# Binder design against the Carboxydothermus oxidoreductase catalytic domain

The site poses a mixed chemical problem. A greasy helix and an exposed strand offer leucine, valine and tryptophan side chains to cover, but acidic and basic groups sit among them. Next to this lies a glycine loop, with little side chain to grip and bare backbone that wants hydrogen-bonding partners. A binder has to satisfy all of these at once.

The target is the pyruvate/ketoisovalerate oxidoreductase catalytic domain-containing protein from Carboxydothermus, and the binder is a 67-residue minibinder. Everything below, structures and binding effects alike, is computed; nothing here has been measured.

Target sequence: MGKNFLMAGFGGQGVLLMGELLAKAALLENKGVSWLPAYGPEMRGGTANCAVVIEEEGEVVSPLVFEPEVLVAFNKPSYLKFLPKTVPGGIVIVNSDLVDVKLSGPVRQVFLPANQACLELGSMKAVNIYLLGALIALTSVVKAETILGVLKEVFGPKGVYPLNEKAFWRGYDDAGKRANHVETVN

Starting design: DREKFPYLSEDDIEDLEVIARVLNEMPEQEGFIFVQGKDGEDVAKDIYEFLGEKGVKPERVKVYIKN

The predicted pose of the binder on its target:
């Protein structure tokens, strides 16, 4: 059984890195993975999208994600563009600090204050890792410890692993509290 | 670098470094890049040159220009 992900935002928001970290974690768990960037380089605010397909068994047949099962919307333009394309019953993770509207749809929408949370932790540069934590809490597509191993590899040499670990767990915990249509988490 | 890649911003370079790293580490993956705007061909040229310096051959990436 596979899962299709679309992370959507602007260049410089860490969208592509989030997708890379997810893909690397899936590879470490011996899953089929594709990673497909859609990057629009403009001098100001170009788009950056990343499609990730994870197959529990076998190879990925197609890297294309026309109807994501999980959408991570980093900002309002991405939310407006891709919410209608998300499969019915899918999950939409939204940075509520940059998206001030909620459109109706047959999807589970989780609005999280990623910018505010990461500022409290010390840096907005960890917003993508906060959202990655939320993604893992809501989907369990890979184990949290596998993601942490990848984070340590990537951020350890830069001296910023502790910040990113905190951001990951903060997003994981925040999403876990708001995960269900039935309010069952603390 | 502005002097070497005048059509790529610092954010563009940061994201292209991720693209290059993934394409080098995952040889079956493809890169698709959409370039919008008036300078699309110059941007595409800088993209191919930047990725080439990172070891990514041009056939690994398809750049689509939209005006």
């Amino acid at each position: 059984m596979g899962k299709n992900f679309l992370m959507a935002g602007f260049g410089g928001q860490g969208v592509l890195l989030m997708g890379e970290l997810l893909a690397k974690a899936a590879l470490l768990e011996n899953k089929g993975v594709s990673w497909l960037p859609a990057y629009g380089p403009e001098m100001r605010g170009g788009t950056a999208n990343c499609a990730v397909v994870i197959e529990e068994e076998g190879e990925v047949v197609s890297p294309l994600v026309f109807e994501p099962e999980v959408l991570v919307a980093f900002n309002k333009p991405s939310y407006l563009k891709f919410l209608p394309k998300t499969v019915p019953g899918g999950i939409v993770i939204v940075n509520s600090d940059l998206v001030d509207v909620k459109l109706s749809g047959p999807v589970r929408q989780v609005f999280l204050p990623a910018n505010q949370a990461c500022l409290e932790l010390g840096s907005m540069k960890a917003v993508n890792i906060y959202l990655l934590g939320a993604l893992i809490a809501l989907t369990s597509v890979v184990k949290a410890e596998t993601i942490l191993g990848v984070l340590k590899e990537v951020f350890g040499p830069k001296g910023v692993y502790p910040l990113n670990e905190k951001a990951f767990w903060r997003g994981y915990d925040d999403a876990g509290k708001r995960a269900n249509h039935v309010e069952t988490v603390n | 670098d502005r002097e070497k890649f005048p059509y790529l911003s610092e954010d563009d370079i940061e994201d292209l470094e991720v693209i290059a790293r993934v394409l080098n580490e995952m040889p079956e993956q493809e890169g698709f890049i959409f370039v919008q705007g008036k300078d699309g061909e110059d941007v595409a040229k800088d993209i191919y040159e930047f990725l080439g310096e990172k070891g990514v051959k041009p056939e690994r990436v398809k750049v689509y220009i939209k005006n």

In the starting model, the binder's first helix covers the target's glycine loop and helix. Its Asp15 hydrogen-bonds through its side chain to the backbone of target Gly12, while Val18 and Ile19 cover target Leu16 and its neighbours. The binder's first strand runs beside target Tyr39 and Pro41. Each mutant is compared with the incumbent, the best design so far, which at the outset is this one.

## Arg21Lys and Glu30Arg

In this model, Arg21Lys with Glu30Arg appears to leave the binder worse at binding the target, so the incumbent stays. Arg21, on the first helix, forms a salt bridge with target Glu20, close to the like-charged Lys24. Glu30, in a loop, only brushes target Trp35, Leu36 and Pro37. The mutant has no reliable modelled pose, so its new contacts cannot be read. Lysine keeps arginine's positive charge, so charge at position 21 does not explain the loss, and the two replacements are not separated.

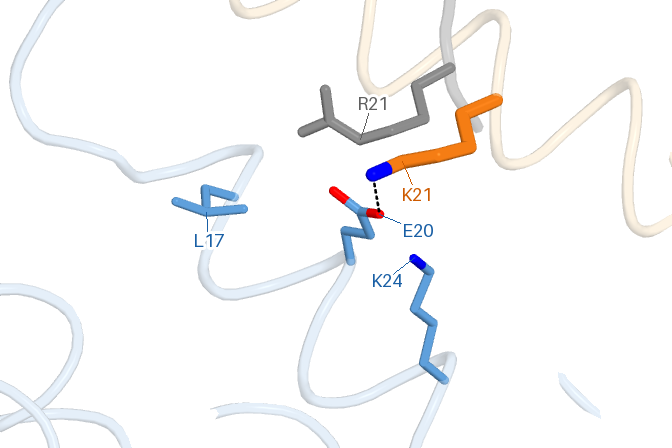
Arg21Lys on the binder, old side chain gray and new one orange, with target Leu17, Glu20 and Lys24 in blue. Throughout, dashed lines are the polar contacts of just the one model drawn; a bond that most other predictions lack is treated as absent in the text.

## Asp11His and Leu16Met

The predicted effect of Asp11His with Leu16Met on binding is neutral, and the incumbent is kept. Asp11, early in the first helix, rests on target Gly12. His11 still does, and adds contact with target Gly11 and a side-chain hydrogen bond to its backbone. Met16 covers target Tyr39 just as Leu16 does, perhaps because both side chains are nonpolar and similar in size. The extra hydrogen bond brings no visible benefit.

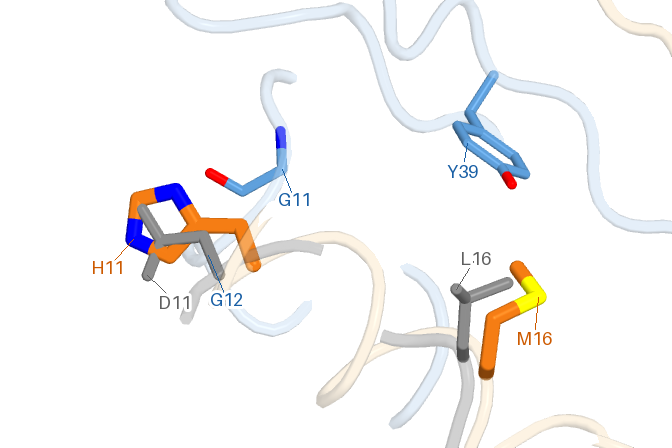
Asp11His and Leu16Met on the binder, beside target Gly11, Gly12 and Tyr39.

## Asp15Leu and Phe32Tyr

If Asp15Leu and Phe32Tyr are made together, binding to the target is likely to be poorer; neither is carried forward. Asp15 sits mid-helix, bonded to the backbone of target Gly12 and touching Leu16 and Tyr39. Phe32, on the first strand, covers target Leu36. The mutant's pose is too uncertain to show what replaces these contacts. A likely factor is that leucine cannot hydrogen-bond to the glycine loop, though Phe32Tyr may contribute.

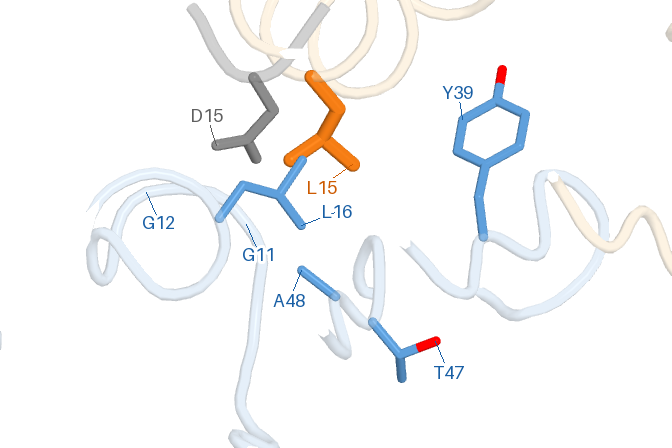
Asp15Leu on the binder, with target Gly11, Gly12, Leu16, Tyr39, Thr47 and Ala48.

## Asp15Ile and Ile19Asn

Relative to the incumbent, Asp15Ile with Ile19Asn is predicted to make the binder a much poorer binder of the target, and the incumbent stands. Asp15 holds the glycine loop as before. Ile19, one helical turn along, is buried against target Leu16, Trp35, Pro37 and Tyr39. No trustworthy pose exists for the mutant. The pair plausibly fails because it reverses the chemistry at both places, putting a greasy side chain at the polar loop and a polar one in the greasy pocket.

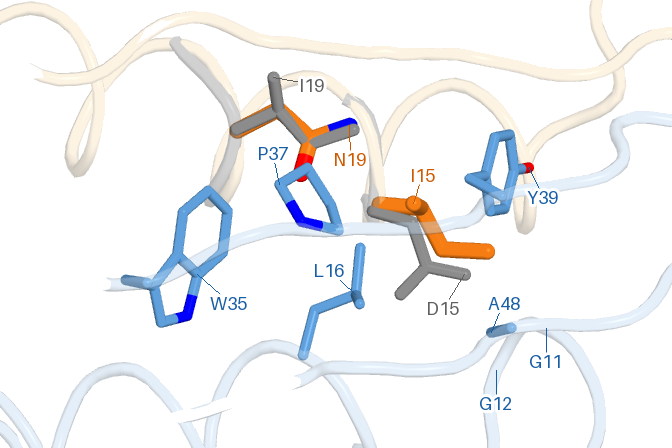
Asp15Ile and Ile19Asn laid onto the earlier design's pose, with target Gly11, Gly12, Leu16, Trp35, Pro37, Tyr39 and Ala48.

## Tyr7Arg, Asp15Trp and Gln29Met

Tyr7Arg, Asp15Trp and Gln29Met together are predicted to weaken binding to the target, and all three are dropped. Tyr7, in a loop, has no steady contact with the target to lose. Asp15 has its bond to Gly12, and Gln29, in the loop after the helix, touches target Ser34 and hydrogen-bonds to the backbone of Trp35. The mutant's contacts cannot be read with confidence. Methionine cannot replace glutamine's side-chain hydrogen bond, and tryptophan lacks aspartate's acid group, so lost polar contacts are a reasonable suspicion.

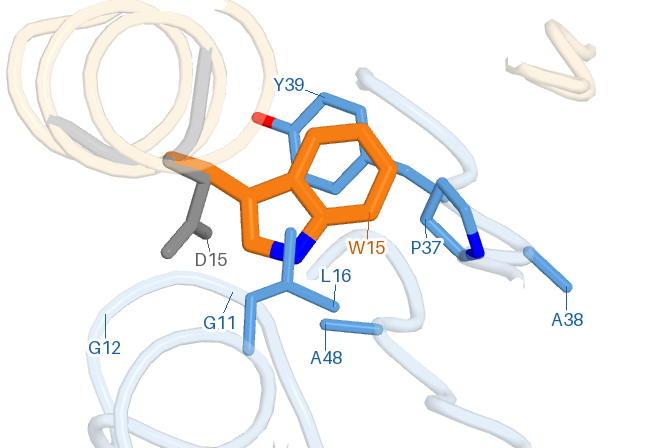
Asp15Trp laid onto the earlier design's pose, with target Gly11, Gly12, Leu16, Pro37, Ala38, Tyr39 and Ala48.

## Asp15Met and Phe32Met

From what the model says, Asp15Met with Phe32Met likely diminishes binding, and the incumbent remains. The positions are again the helix residue bonded to target Gly12 and the strand residue lying on target Leu36. As no dependable pose emerges, the new contacts are unknown. Methionine is nonpolar like phenylalanine but cannot stand in for aspartate's acid group, which makes position 15 the likelier source of trouble, without proving it.

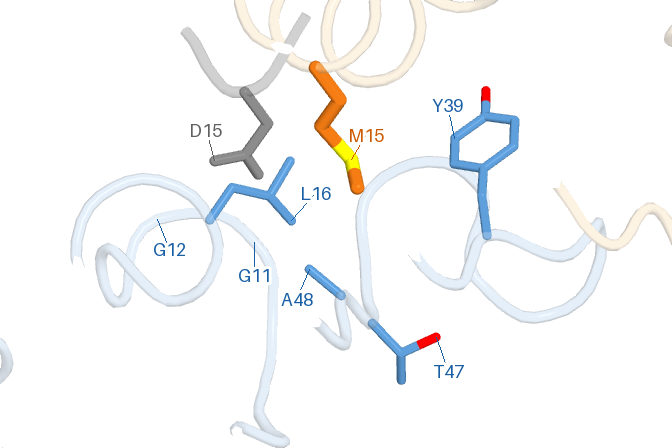
Asp15Met on the binder, with target Gly11, Gly12, Leu16, Tyr39, Thr47 and Ala48.

## Glu30Asp and Phe34Tyr

In this model, Glu30Asp with Phe34Tyr appears to leave the binder no better or worse at binding the target; the incumbent does not change. Asp30 keeps the negative charge and still grazes target Leu36, losing only slight touches to Trp35 and Pro37. Phe34, on the first strand, pairs with target Tyr39 backbone to backbone, and Tyr34 does the same. That bond does not use the side chain, which may be why the added hydroxyl matters little.

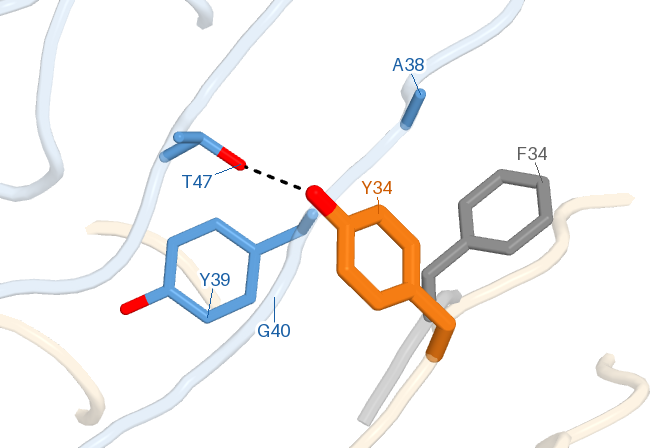
Phe34Tyr on the binder strand, with target Ala38, Tyr39, Gly40 and Thr47.

## Val18Ile and Met26Leu

The predicted effect of Val18Ile with Met26Leu on binding is negative, so both are set aside. Val18 faces target Leu16, Leu17 and Glu20 from the helix, and Met26, just past the helix end, covers target Leu27. The mutant lacks a pose firm enough to compare. Both replacements keep a nonpolar side chain, so polarity does not explain the result. The larger isoleucine may crowd a close-fitting spot, but the contacts cannot confirm this.

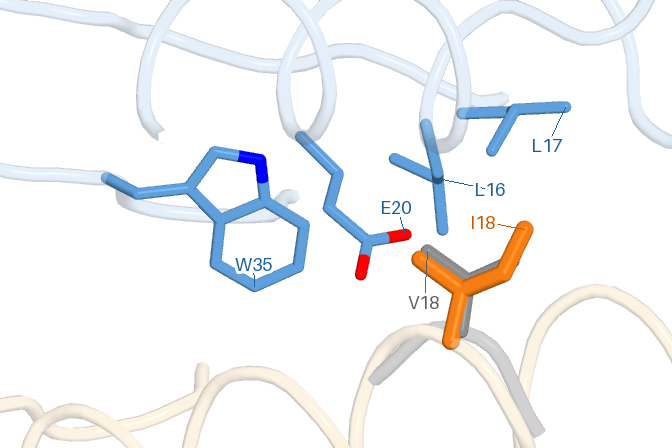
Val18Ile on the binder helix, with target Leu16, Leu17, Glu20 and Trp35.

## Asp11Asn and Ile33Val

If Asp11Asn and Ile33Val are made, binding to the target is likely to be comparable, and the incumbent is retained. Asn11 still rests on target Gly12 and now also touches and hydrogen-bonds to target Glu42. On the strand, Val33 keeps its contact with target Tyr39 but loses the one Ile33 makes with Pro41, as expected of a smaller side chain. Binder Asp12 also comes close to the like-charged Glu42. These gains and losses may roughly cancel.

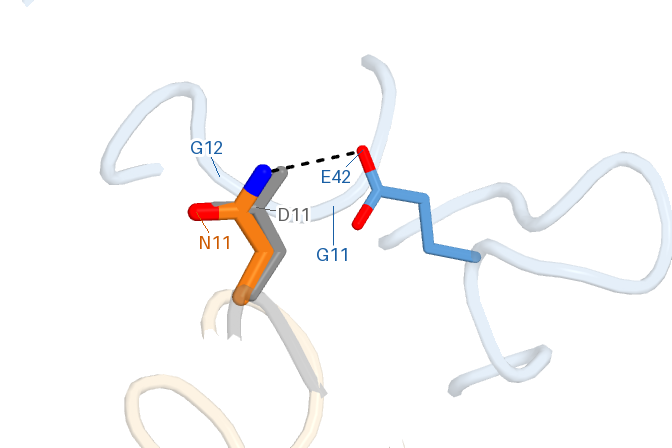
Asp11Asn on the binder, with target Gly11, Gly12 and Glu42.

## Glu14Lys, Ile19Leu and Glu30Arg

Relative to the incumbent, Glu14Lys, Ile19Leu and Glu30Arg together are expected to make the binder a poorer binder of the target, and none is kept. Glu14 only grazes target Gly12, and Glu30 only grazes the Trp35 to Pro37 stretch. Ile19 is the well-buried one, against target Leu16, Trp35, Pro37 and Tyr39. The mutant's pose is unreliable. Leucine is as greasy as isoleucine but shaped differently, so fit could matter here; the two charge reversals are equally open suspects.

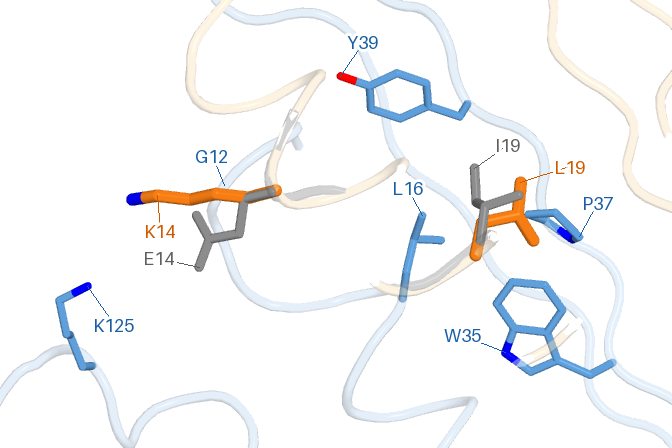
Glu14Lys and Ile19Leu laid onto the earlier design's pose, with target Gly12, Leu16, Trp35, Pro37, Tyr39 and Lys125.

## Phe34His and Val43Glu

Phe34His with Val43Glu is predicted to strengthen binding to the target, and the mutant becomes the incumbent. His34 keeps the backbone-to-backbone hydrogen bond with target Tyr39 that Phe34 makes. Glu43, on the binder's second helix, still lies against target Pro41, as Val43 does. The listed contacts are the same before and after, so they do not explain the gain, nor do they show which replacement provides it.

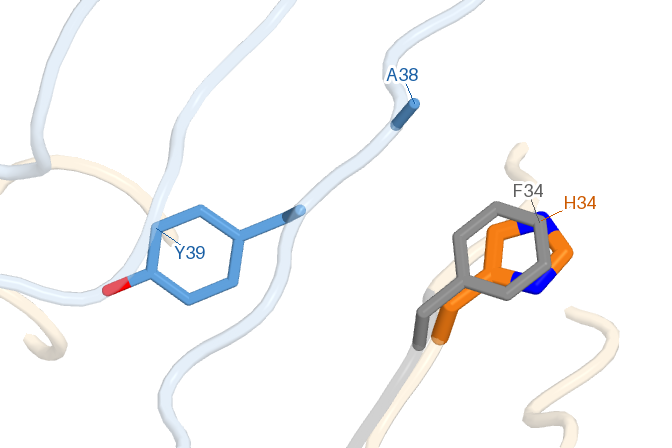
Phe34His on the binder strand, with target Ala38 and Tyr39.

## Asp12Asn, Asp15Tyr and Val35Leu

From what the model says, Asp12Asn, Asp15Tyr and Val35Leu together likely diminish binding severely, and the incumbent holds. Asp12 hydrogen-bonds to target Tyr39 and touches Pro41; Asp15 bonds to the backbone of Gly12; Val35, on the strand, covers Pro41. No settled pose shows what the mutant does instead. Tyrosine is bulky and has no acid group, so it is a plausible culprit at the glycine loop, but three replacements at once leave the blame shared.

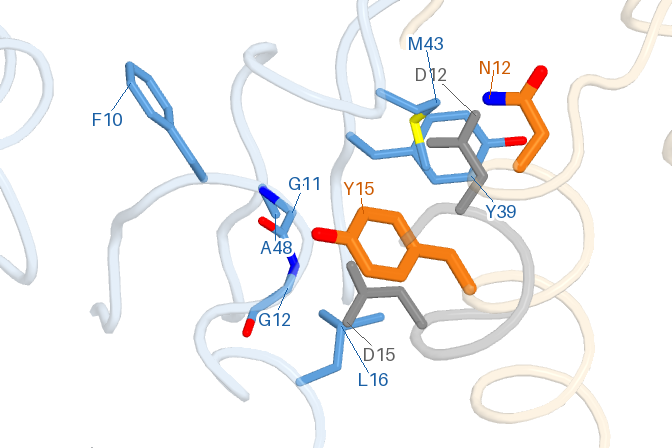
Asp12Asn and Asp15Tyr on the binder, with target Phe10, Gly11, Gly12, Leu16, Tyr39, Met43 and Ala48.

## Val22Met and Phe32Glu

In this model, Val22Met with Phe32Glu appears to leave the binder better at binding the target, and both are carried forward. Met22, on the first helix, covers target Glu20 and Trp35 as Val22 does. Glu32 gives up Phe32's contact with target Leu36 and only skims Pro37, Ala38 and Tyr39. Elsewhere, binder Met26 gains contact with target Trp35. More nonpolar cover over that tryptophan may help, though the pair is not tested apart.

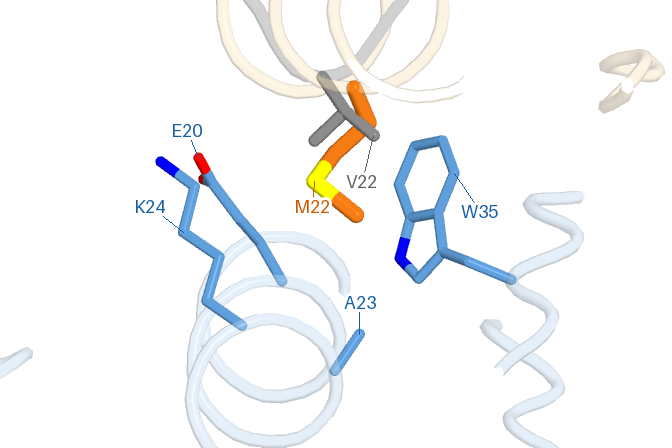
Val22Met on the binder helix, with target Glu20, Ala23, Lys24 and Trp35.

## Ile13Leu, Glu25Leu and Gln29Thr

The predicted effect of Ile13Leu, Glu25Leu and Gln29Thr on binding is positive, and this mutant is the new incumbent. Position 13 has no steady target contact either way. Glu25, near the helix end, has a salt bridge with target Lys24 but sits close to the like-charged Glu20; Leu25 instead covers Lys24 and Leu27. Thr29 trades contact with target Ser34 for Leu36. Binder Asp15 gains a hydrogen bond to target Tyr39, while Leu16 loses its contact there. Removing the repulsion near Glu20 may contribute.

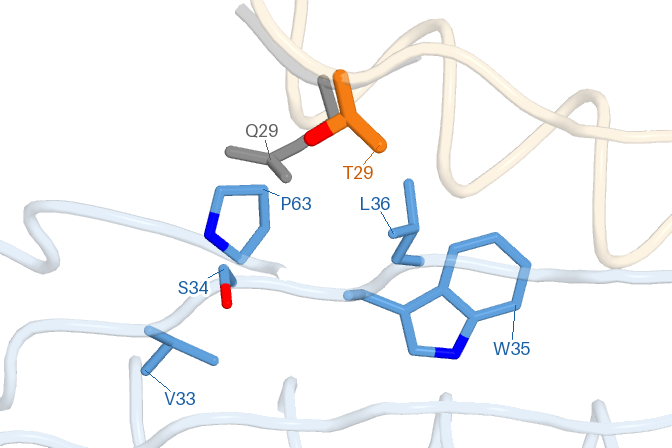
Gln29Thr in the binder loop, with target Val33, Ser34, Trp35, Leu36 and Pro63.

## Asp12Val and Gly31Ala

If Asp12Val and Gly31Ala are made, binding to the target is likely to be better, and both join the incumbent. Asp12 hydrogen-bonds to target Tyr39 and to the backbone of Glu42, but its charge lies close to Glu42's own. Val12 barely reaches Tyr39. Ala31, on the strand, skims target Pro37 just as Gly31 does. Contacts are also lost from binder Thr29 to Leu36, from Glu32 to the backbone of Tyr39 and from Glu43 to Arg44. The gain despite these losses may reflect relief of the repulsion at Glu42.

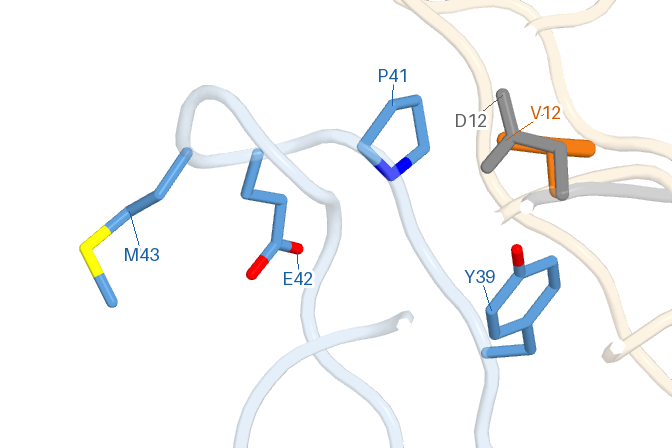
Asp12Val on the binder helix, with target Tyr39, Pro41, Glu42 and Met43.

## Glu32Lys and Gln36Leu

Relative to the incumbent, Glu32Lys with Gln36Leu is predicted to make an equivalent binder of the target, so the incumbent stays. Glu32 just touches target Tyr39; Lys32 grazes Pro37, Ala38 and Tyr39. Gln36, further along the strand, brushes Pro41 and Glu42, and Leu36 settles on Glu42. Contact at position 32 is light with either charge, which may be why reversing it changes little.

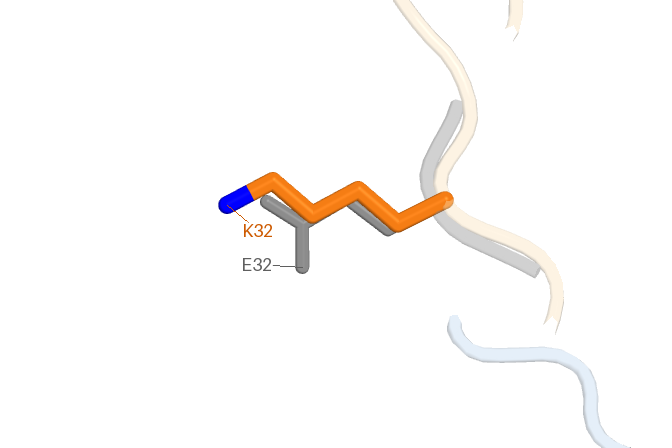
Glu32Lys on the binder strand, where no target residue is close enough to be drawn.

## The best design

The best design is the incumbent carrying Asp12Val and Gly31Ala on top of the earlier accepted replacements. It is predicted to bind far better than the starting design, with a confidently modelled interface.

Final design: DREKFPYLSEDVLEDLEVIARMLNLMPETEAEIHVQGKDGEDEAKDIYEFLGEKGVKPERVKVYIKN

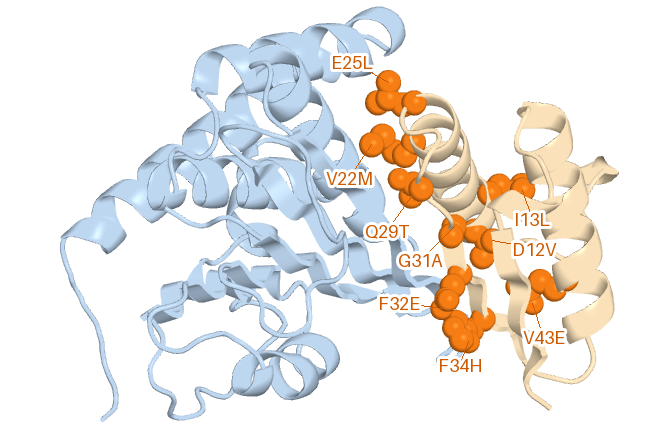
The whole final complex, target pale blue and binder pale orange, with side chains that differ from the start shown as orange spheres.

## What this target wants from a binder

The predictions favor an aspartate at binder position 15, facing the glycine loop. Leucine, isoleucine, tryptophan, methionine and tyrosine there all come with predicted losses, always alongside other replacements, so the lesson is strong but not isolated. Nearby, position 11 tolerates aspartate, histidine or asparagine. Position 12 does not need its acid: valine arrives in a predicted improvement, perhaps because target Glu42 is close.

Along the helix, the predictions favor keeping Val18 and Ile19 against target Leu16 and Trp35, methionine at 22, and leucine at 25 over target Lys24 and Leu27. Arg21 pairs with target Glu20 and is best left alone, since even lysine comes with a loss, though only beside Glu30Arg. That arginine appears in two losing mutants and is worth avoiding, while aspartate at 30 looks harmless.

On the strand, backbone pairing with target Tyr39 persists with phenylalanine, tyrosine or histidine at 34. Position 32 does not need a greasy side chain, as glutamate belongs to a predicted improvement and lysine matches it. Broadly, the predictions favor nonpolar cover over the target's helix and tryptophan, an acid at the glycine loop, and no surplus negative charge beside target Glu20 or Glu42.